Shaping a minibinder against a mycobacterial STAS domain

The starting design was a 94-residue minibinder that laid one strand and one helix against a STAS domain-containing protein from Mycobacteriaceae. All structures and binding outcomes described here came from computational prediction, and none was measured.

Target sequence: MAVVSFTGTLDMRTTPQLMHALDAVIAQQPSAVIADLSSVDFMASAGMTVLITADEKCSAQTRFGVVTPDPITSRPMRLIGLHDFVSMFETLDEAVTALGGDDQPEPDQPSSAAPPPEPAPS

Starting binder sequence: PLPRLNYKVEVYTKDGKTVVDLTINGYRFIFTLPFKKAKVKVFEGPNGLDIIIYDADDEDDFLYFEFFAEDFERRVREYKRLFKLLGDRFEVYQ

Structure prediction before any mutation:
């Protein structure tokens, strides 16, 4: 499982760096990739382009999720309907639990393969 | 100096949904949105156009698009790929 964190503005000037970092971790074929956007303070549509491109590159062999605790990132994603295609979480702990359930379930909780009420990941 | 991007924006209702019909340099972008009414603001920046599409009843609910004049055709192709994945809600024509 790999986590890529981003800070600040996600727009056309910064998204190449995001995509490059995601490409590097996806190439290692981890069980899951998480884009942690909790420190992002603005996201243009170019940021959403990167997220769906990363989800496509993960395919069926690598699970992909995005941490979007702030409405500044989550509202535009929901508005365009991206939440139907990309798994979105409010916290990194939630993303790790949901995407790592098949790899290492937590011993204190029934966490293995417990999907959300609506399965969003493809 | 970068070339100016020509644009036209229309907002209307079709089948009970709000449509934003945006033309930039001969490319037409059709956005079908879940808003009852949308507003569109266009800002000409040093590198191209910034376009904000937002809910007229909730201005914190918006989409922000950037189009660079320098690499306009490449940006159109990138947005077209994104919009193709999202189905018929977003269409691009040349």
């Amino acid at each position: 499982m790999a986590v890529v964190s981003f800070t600040g503005t996600l727009d056309m000037r910064t998204t190449p760096q995001l995509m490059h970092a995601l490409d590097a971790v996806i190439a290692q074929q981890p069980s899951a990739v998480i884009a942690d956007l909790s420190s992002v303070d603005f996201m243009a549509s170019a940021g959403m382009t990167v997220l769906i491109t990363a989800d496509e590159k993960c395919s069926a062999q690598t699970r992909f999720g995005v941490v979007t605790p702030d409405p500044i990132t989550s509202r535009p994603m929901r508005l365009i309907g991206l939440h139907d295609f990309v798994s979105m979480f409010e916290t990194l702990d939630e993303a790790v639990t949901a995407l790592g359930g098949d790899d290492q379930p937590e011993p204190d909780q029934p966490s293995s393969a417990a999907p959300p009420p609506e399965p969003a990941p493809s | 100096p970068l070339p100016r991007l020509n644009y036209k924006v229309e907002v209307y209702t079709k089948d009970g949904k709000t449509v934003v019909d945006l033309t930039i340099n001969g490319y037409r972008f059709i956005f079908t949105l879940p808003f009852k009414k949308a507003k569109v603001k266009v800002f000409e920046g040093p590198n191209g156009l910034d376009i904000i599409i937002y809910d007229a009843d909730d201005e914190d609910d918006f989409l922000y698009f950037e189009f660079f004049a320098e690499d306009f055709e490449r940006r159109v192709r990138e947005y077209k790929r994104l919009f193709k994945l999202l189905g018929d809600r977003f269409e691009v024509y040349q």

The binder's sixth strand, including D61 to F68, ran across the target from R75 and L79 to M12, making a backbone hydrogen bond with the target's S45 on the way. The binder's helix lay against the target's T49, I52, T53 and E56, while nearby loops reached the target's L79 and R75. Each candidate was made from the best design so far, called the baseline, and compared with it.

The first candidate changed L to A at position 63, where the strand's leucine rested on the target's P76 and L79. This was predicted to weaken binding greatly, and the change was dropped. No reliable bound arrangement emerged. Alanine probably could not reach far enough to cover this nonpolar patch.

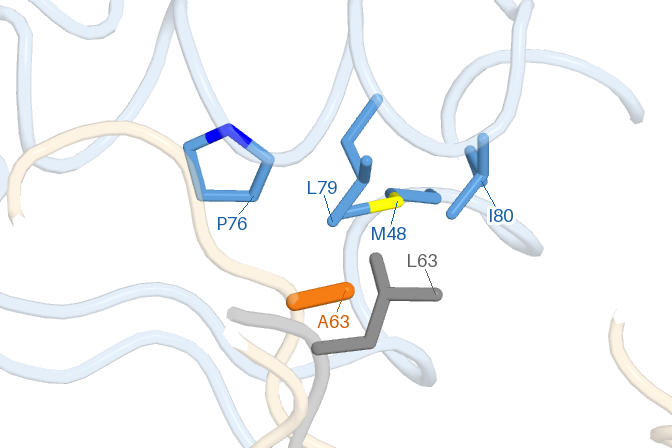
L to A at position 63, with the old side chain gray, the new one orange and the target's M48, P76, L79 and I80 blue. Each close-up shows one of several predicted models, with close polar atoms joined by dashes; only those that persist from model to model count as bonds in the text.

The next candidate combined F to A at position 35 with Y to F at position 79. The loop phenylalanine had touched the target's L79, and the helix tyrosine the target's S45. The pair was inferior by the score and was set aside. A35 had no lasting contact and F79 only grazed the serine. New contacts elsewhere, including a salt bridge from the binder's R89 to the target's D84, apparently did not compensate.

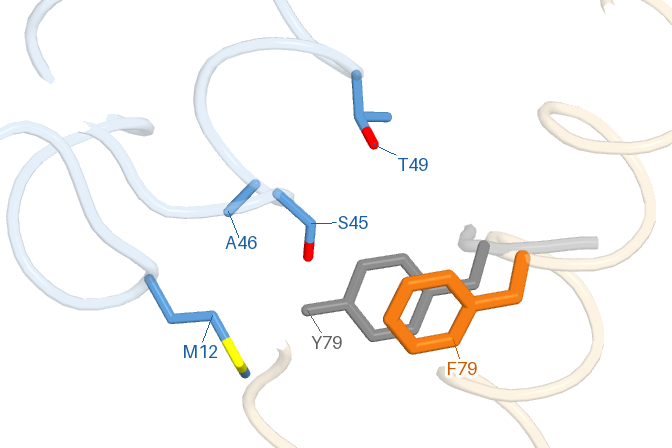
Y to F at position 79, near the target's M12, S45, A46 and T49.

E to V at position 66 was then paired with R to Y at position 81. The strand glutamate had lain against the target's D11, M12 and A44, hydrogen bonding to the M12 backbone. The helix arginine had formed a hydrogen bond with the target's T53 and a salt bridge with its E56. Predicted binding was far weaker, and both changes were discarded. The model could not place the binder confidently, perhaps because polar links were removed at two sites.

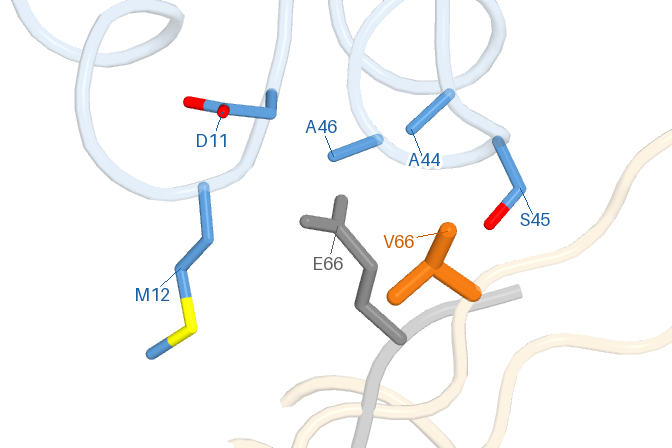
E to V at position 66, beside the target's D11, M12 and A44.

Another candidate changed L to V at position 63 and F to G at position 65, strand residues that touched the target's P76 and L79 and its S45, respectively. It proved far inferior by the score and was not kept. No dependable complex formed. Both changes removed nonpolar bulk, and glycine may also have loosened the strand.

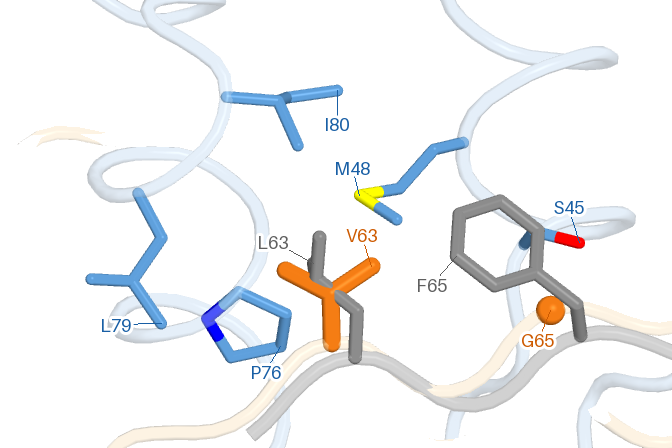
L to V at position 63 and F to G at position 65, with the target's S45, P76, L79 and I80.

L to V at position 85 shortened a helix side chain that leaned on the target's I52. Predicted binding was essentially unchanged, so the baseline stood. Valine still met I52 and also touched the target's F85, although a few contacts elsewhere lapsed, including the binder's R81 salt bridge. The site seemed not to need leucine's full length.

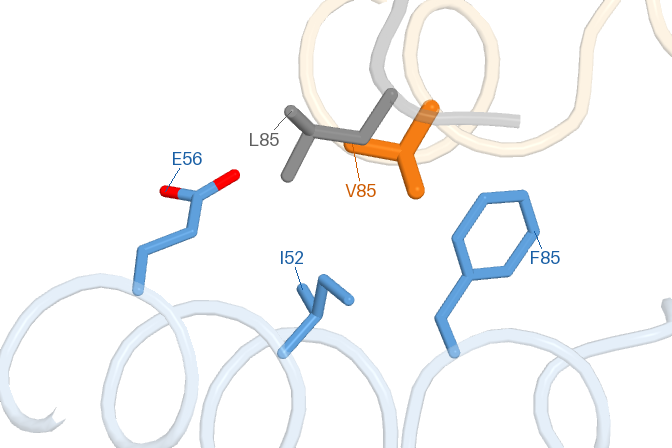
L to V at position 85, facing the target's I52, E56 and F85.

L to P at position 63 came together with E to D at position 66, altering the contact with the target's P76 and L79 and the hydrogen bond to its M12. The combination was predicted to weaken binding severely and was abandoned. The binder had no convincing placement. Proline disrupts strands and aspartate has less reach than glutamate, so either could have been responsible.

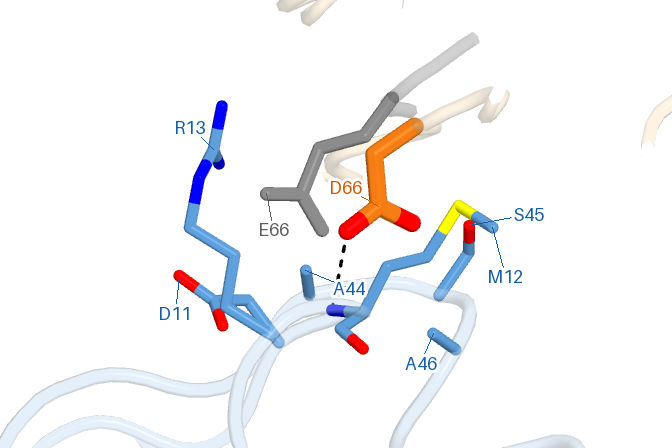
E to D at position 66, near the target's D11, M12, R13 and A44.

The following candidate changed F to Y at both positions 35 and 65, where the rings touched the target's L79 and S45, respectively. By the score it was inferior, and the baseline remained. Both tyrosines kept those contacts, while the binder's R81 lost its hydrogen bond to the target's T53. The added hydroxyls found no partners on the target, but the contacts offered no clear explanation.

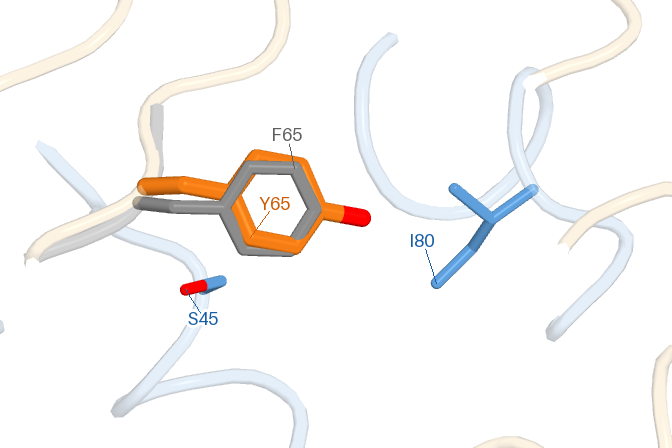
F to Y at position 65, beside the target's S45 and I80.

L to G at position 63 removed the side chain lying on the target's P76 and L79, while R to K at position 75 replaced a helix residue touching the target's M12. Binding was predicted to be much weaker, and neither change was retained. No trustworthy complex resulted. Given the earlier alanine result, glycine alone could plausibly account for this.

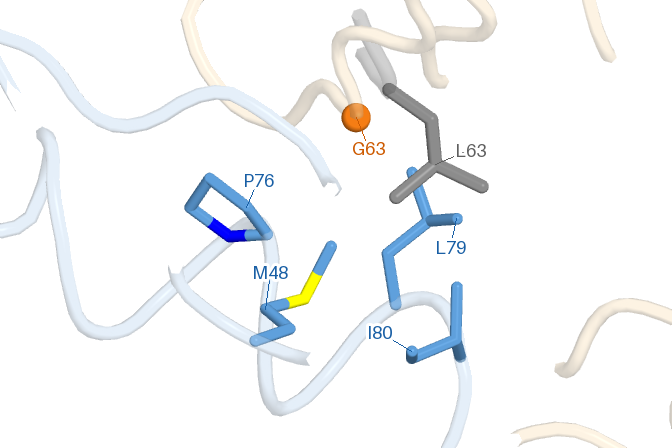
L to G at position 63, opposite the target's M48, P76, L79 and I80.

F to L at position 68 replaced a strand ring resting on the target's M12. The score was about level, and the baseline kept its phenylalanine. Leucine made the same contact, suggesting that the methionine could be covered without an aromatic ring.

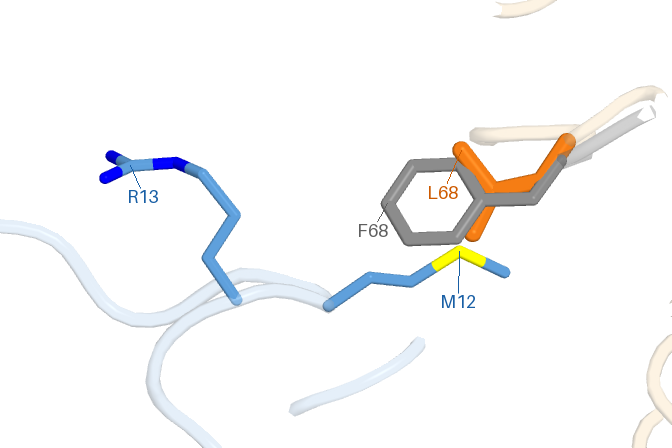
F to L at position 68, next to the target's M12 and R13.

Next came E to L at position 66 with R to H at position 75. Both original residues had touched the target's M12, the glutamate also bonding to its backbone. This candidate was markedly inferior by the score and went no further. Its placement was unreliable. Leucine's side chain cannot hydrogen bond, a likely cost, though histidine's share was unknown.

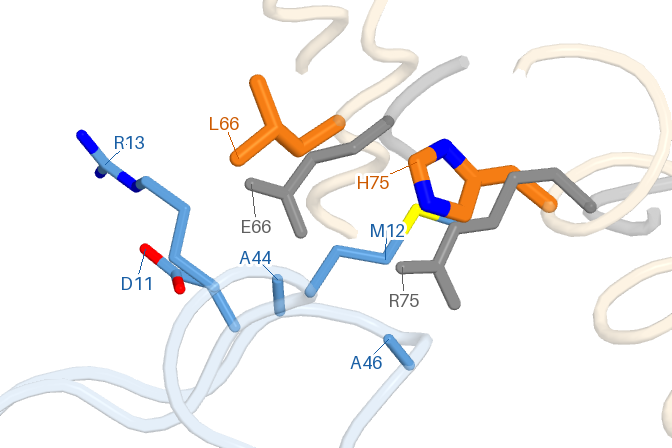
E to L at position 66 and R to H at position 75, around the target's D11, M12, R13 and A44.

E to K at position 66, made alone, reversed a negative charge that sat close to the target's acidic D11 and bonded to its M12 backbone. The change was predicted to weaken binding sharply and was rejected. No confident complex was obtained, although lysine might have seemed to complement D11. The backbone hydrogen bond probably outweighed the repulsion: valine, leucine and lysine side chains cannot accept one, and aspartate may fall short.

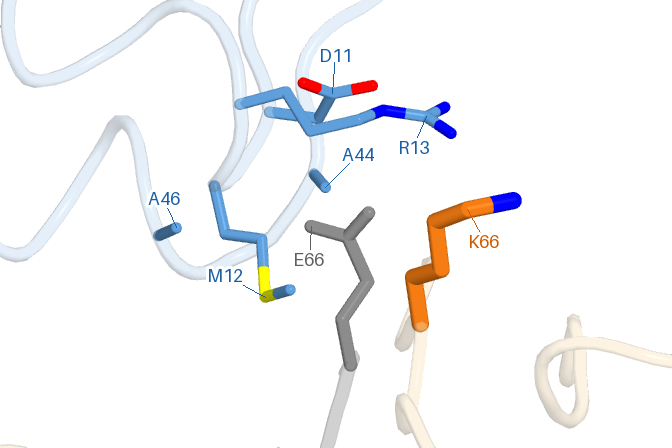
E to K at position 66, beside the target's D11, M12, R13 and A44.

Y to L at position 64 was combined with R to Y at position 81. The strand tyrosine had covered the target's F42 and A44 and bonded through its backbone to the target's S45, while the arginine engaged the target's T53 and E56. Predicted binding weakened, and the pair was dropped. L64 preserved those contacts, and Y81 touched and hydrogen bonded to E56. The lost salt bridge or the smaller surface against F42 may have been the cost.

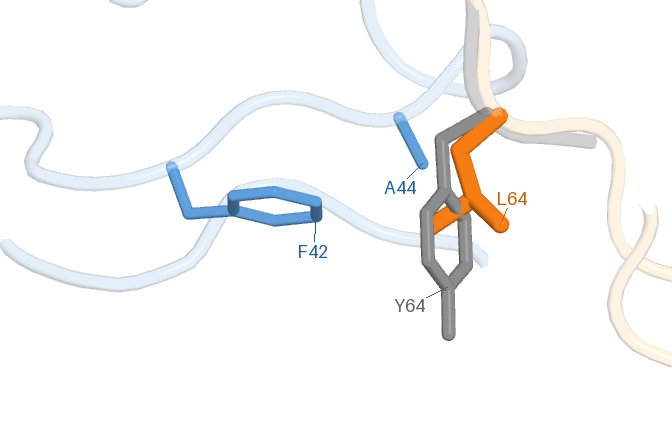
Y to L at position 64, against the target's F42 and A44.

D to L at position 61 replaced a salt bridge partner of the target's R75, and L to A at position 85 trimmed the residue touching the target's I52. The candidate was neither superior nor inferior by the score, leaving the baseline in place. L61 lay against the target's R75 and L79, and A85 still reached I52. Nonpolar contact may have made up for the missing charge pair.

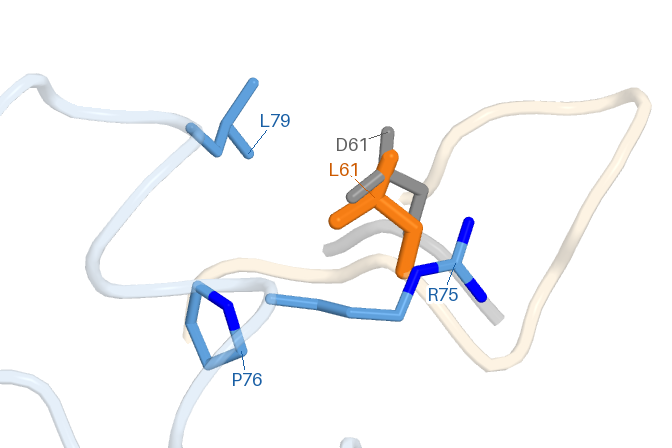
D to L at position 61, near the target's R75, P76 and L79.

F to Y at position 90 added a hydroxyl to a ring on the seventh strand that rested on the target's I80. This was predicted to strengthen binding, and the candidate became the baseline. Tyrosine kept the contact and hydrogen bonded to the backbone of the target's L79 and I80. A few contacts elsewhere faded, but giving those backbone groups a partner probably counted for more.

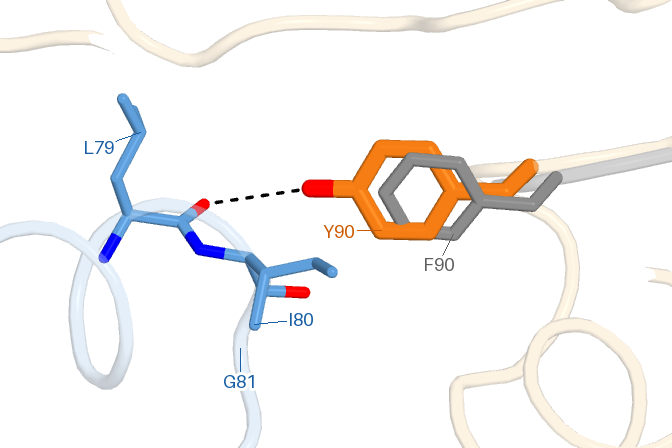
F to Y at position 90, with the target's L79, I80 and G81.

On this baseline, D to V at position 21 accompanied D to E at position 61. The first aspartate, on the second strand, had no regular target contact, and the other now only brushed the target's R75 and L79. The pair was superior by the score and was carried forward. E61 formed a salt bridge with the target's R75, plausibly through its longer reach. V21 stayed off the interface, though valine suits strands and could also have contributed.

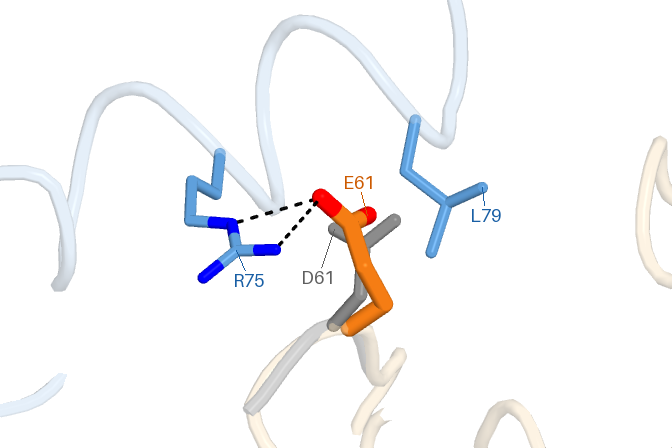
D to E at position 61, near the target's R75 and L79.

E to D at position 59, a loop site without lasting target contact, was tried with Y to F at position 79. In this baseline the tyrosine touched the target's M12 and hydrogen bonded to its S45. Predicted binding hardly moved, and neither change was adopted. D59 remained apart from the target and F79 scarcely met S45, but the binder's R75 took up a hydrogen bond to that serine, perhaps compensating.

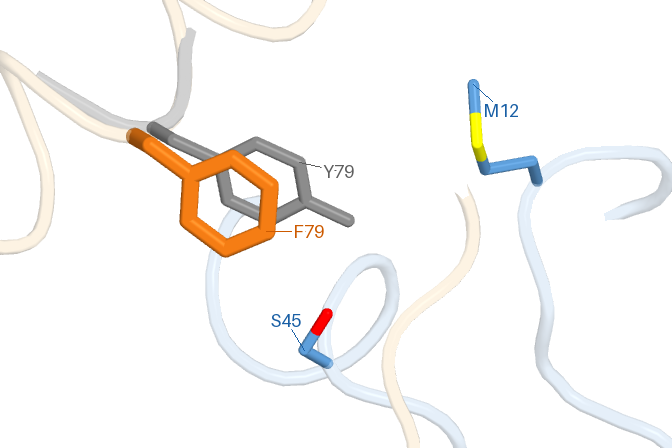
Y to F at position 79, beside the target's M12 and S45.

F to L at position 43, on the fourth strand and without steady target contact, was joined by L to I at position 63, which now covered the target's P76, L79 and I80. The result was far inferior by the score and was discarded. I63 kept L79 and I80 but lost P76, while L43 stayed off the target. Leucine's particular shape therefore seemed important at 63, although an effect of L43 on the binder's fold could not be excluded.

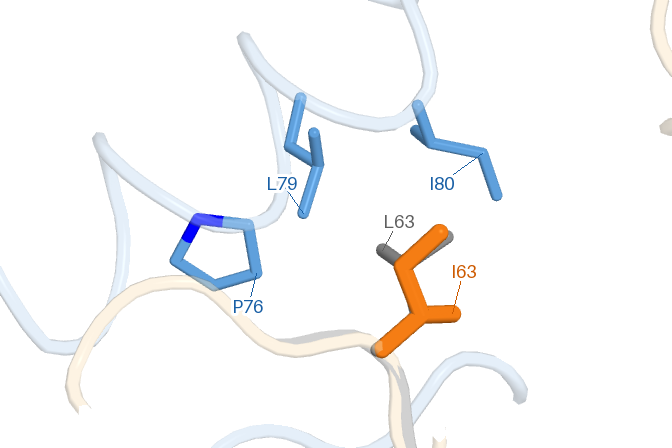
L to I at position 63, against the target's P76, L79 and I80.

F to L at position 35 was paired with L to A at position 85. The phenylalanine had touched the target's L79, and the leucine its I52 and E56. Together they were predicted to strengthen binding, and both entered the baseline. L35 kept L79 and A85 kept only I52, while the binder's Y90 lost its bond to the target's L79 backbone. Smaller side chains may have eased the fit, but the contacts did not explain the gain or assign it to either change.

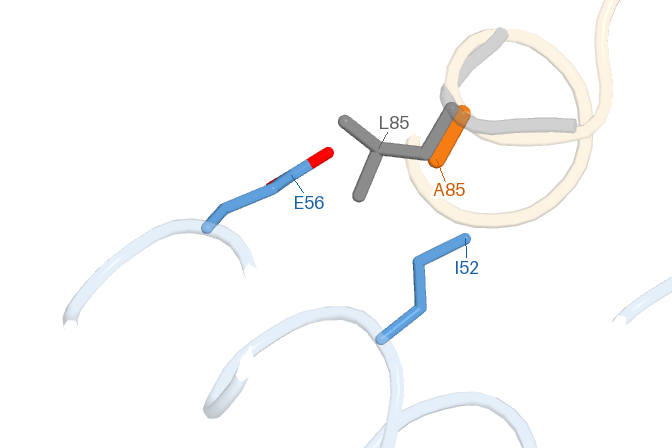
L to A at position 85, facing the target's I52 and E56.

That candidate was the best overall, far superior to the start by the score and with a confidently predicted interface. It carried the new residues V21, L35, E61, A85 and Y90.

Final binder sequence: PLPRLNYKVEVYTKDGKTVVVLTINGYRFIFTLPLKKAKVKVFEGPNGLDIIIYDADDEDEFLYFEFFAEDFERRVREYKRLFKALGDRYEVYQ

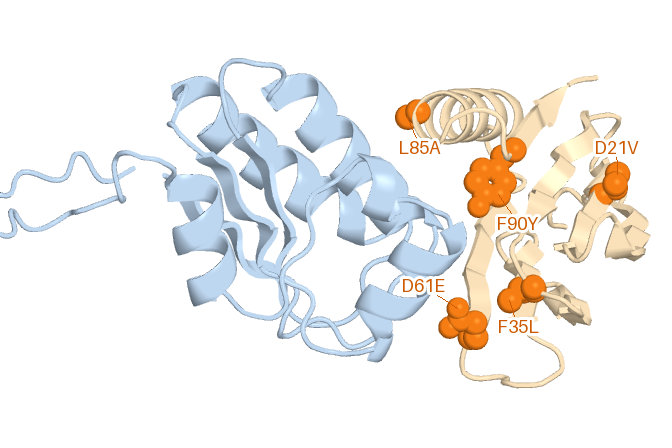
The final complex, with the target pale blue, the binder pale orange and the side chains that differ from the start as orange spheres.

The predictions favored a binder strand that bonded through the backbone at position 64 to the target's S45 and was anchored on either side. One anchor was leucine at 63, covering the target's P76, L79 and I80. The other was glutamate at 66, bonding to the target's M12 backbone despite the nearby D11. Every candidate that altered either fared much worse, although only alanine at 63 and lysine at 66 were tested alone.

Around that core, the predictions favored tyrosine at 90 to bond with the target's I80 backbone and, with less certainty because they came in pairs, glutamate at 61 for the target's R75 and leucine at 35 for its L79. Position 68 accepted phenylalanine or leucine, and small nonpolar residues sufficed at 85. Replacements at 64, 65, 75 and 81 appeared only in inferior combinations, so the original residues remained the safer choices. Above all, the predictions argued against shrinking or reshaping the binder's L63 and giving up its E66 hydrogen bond.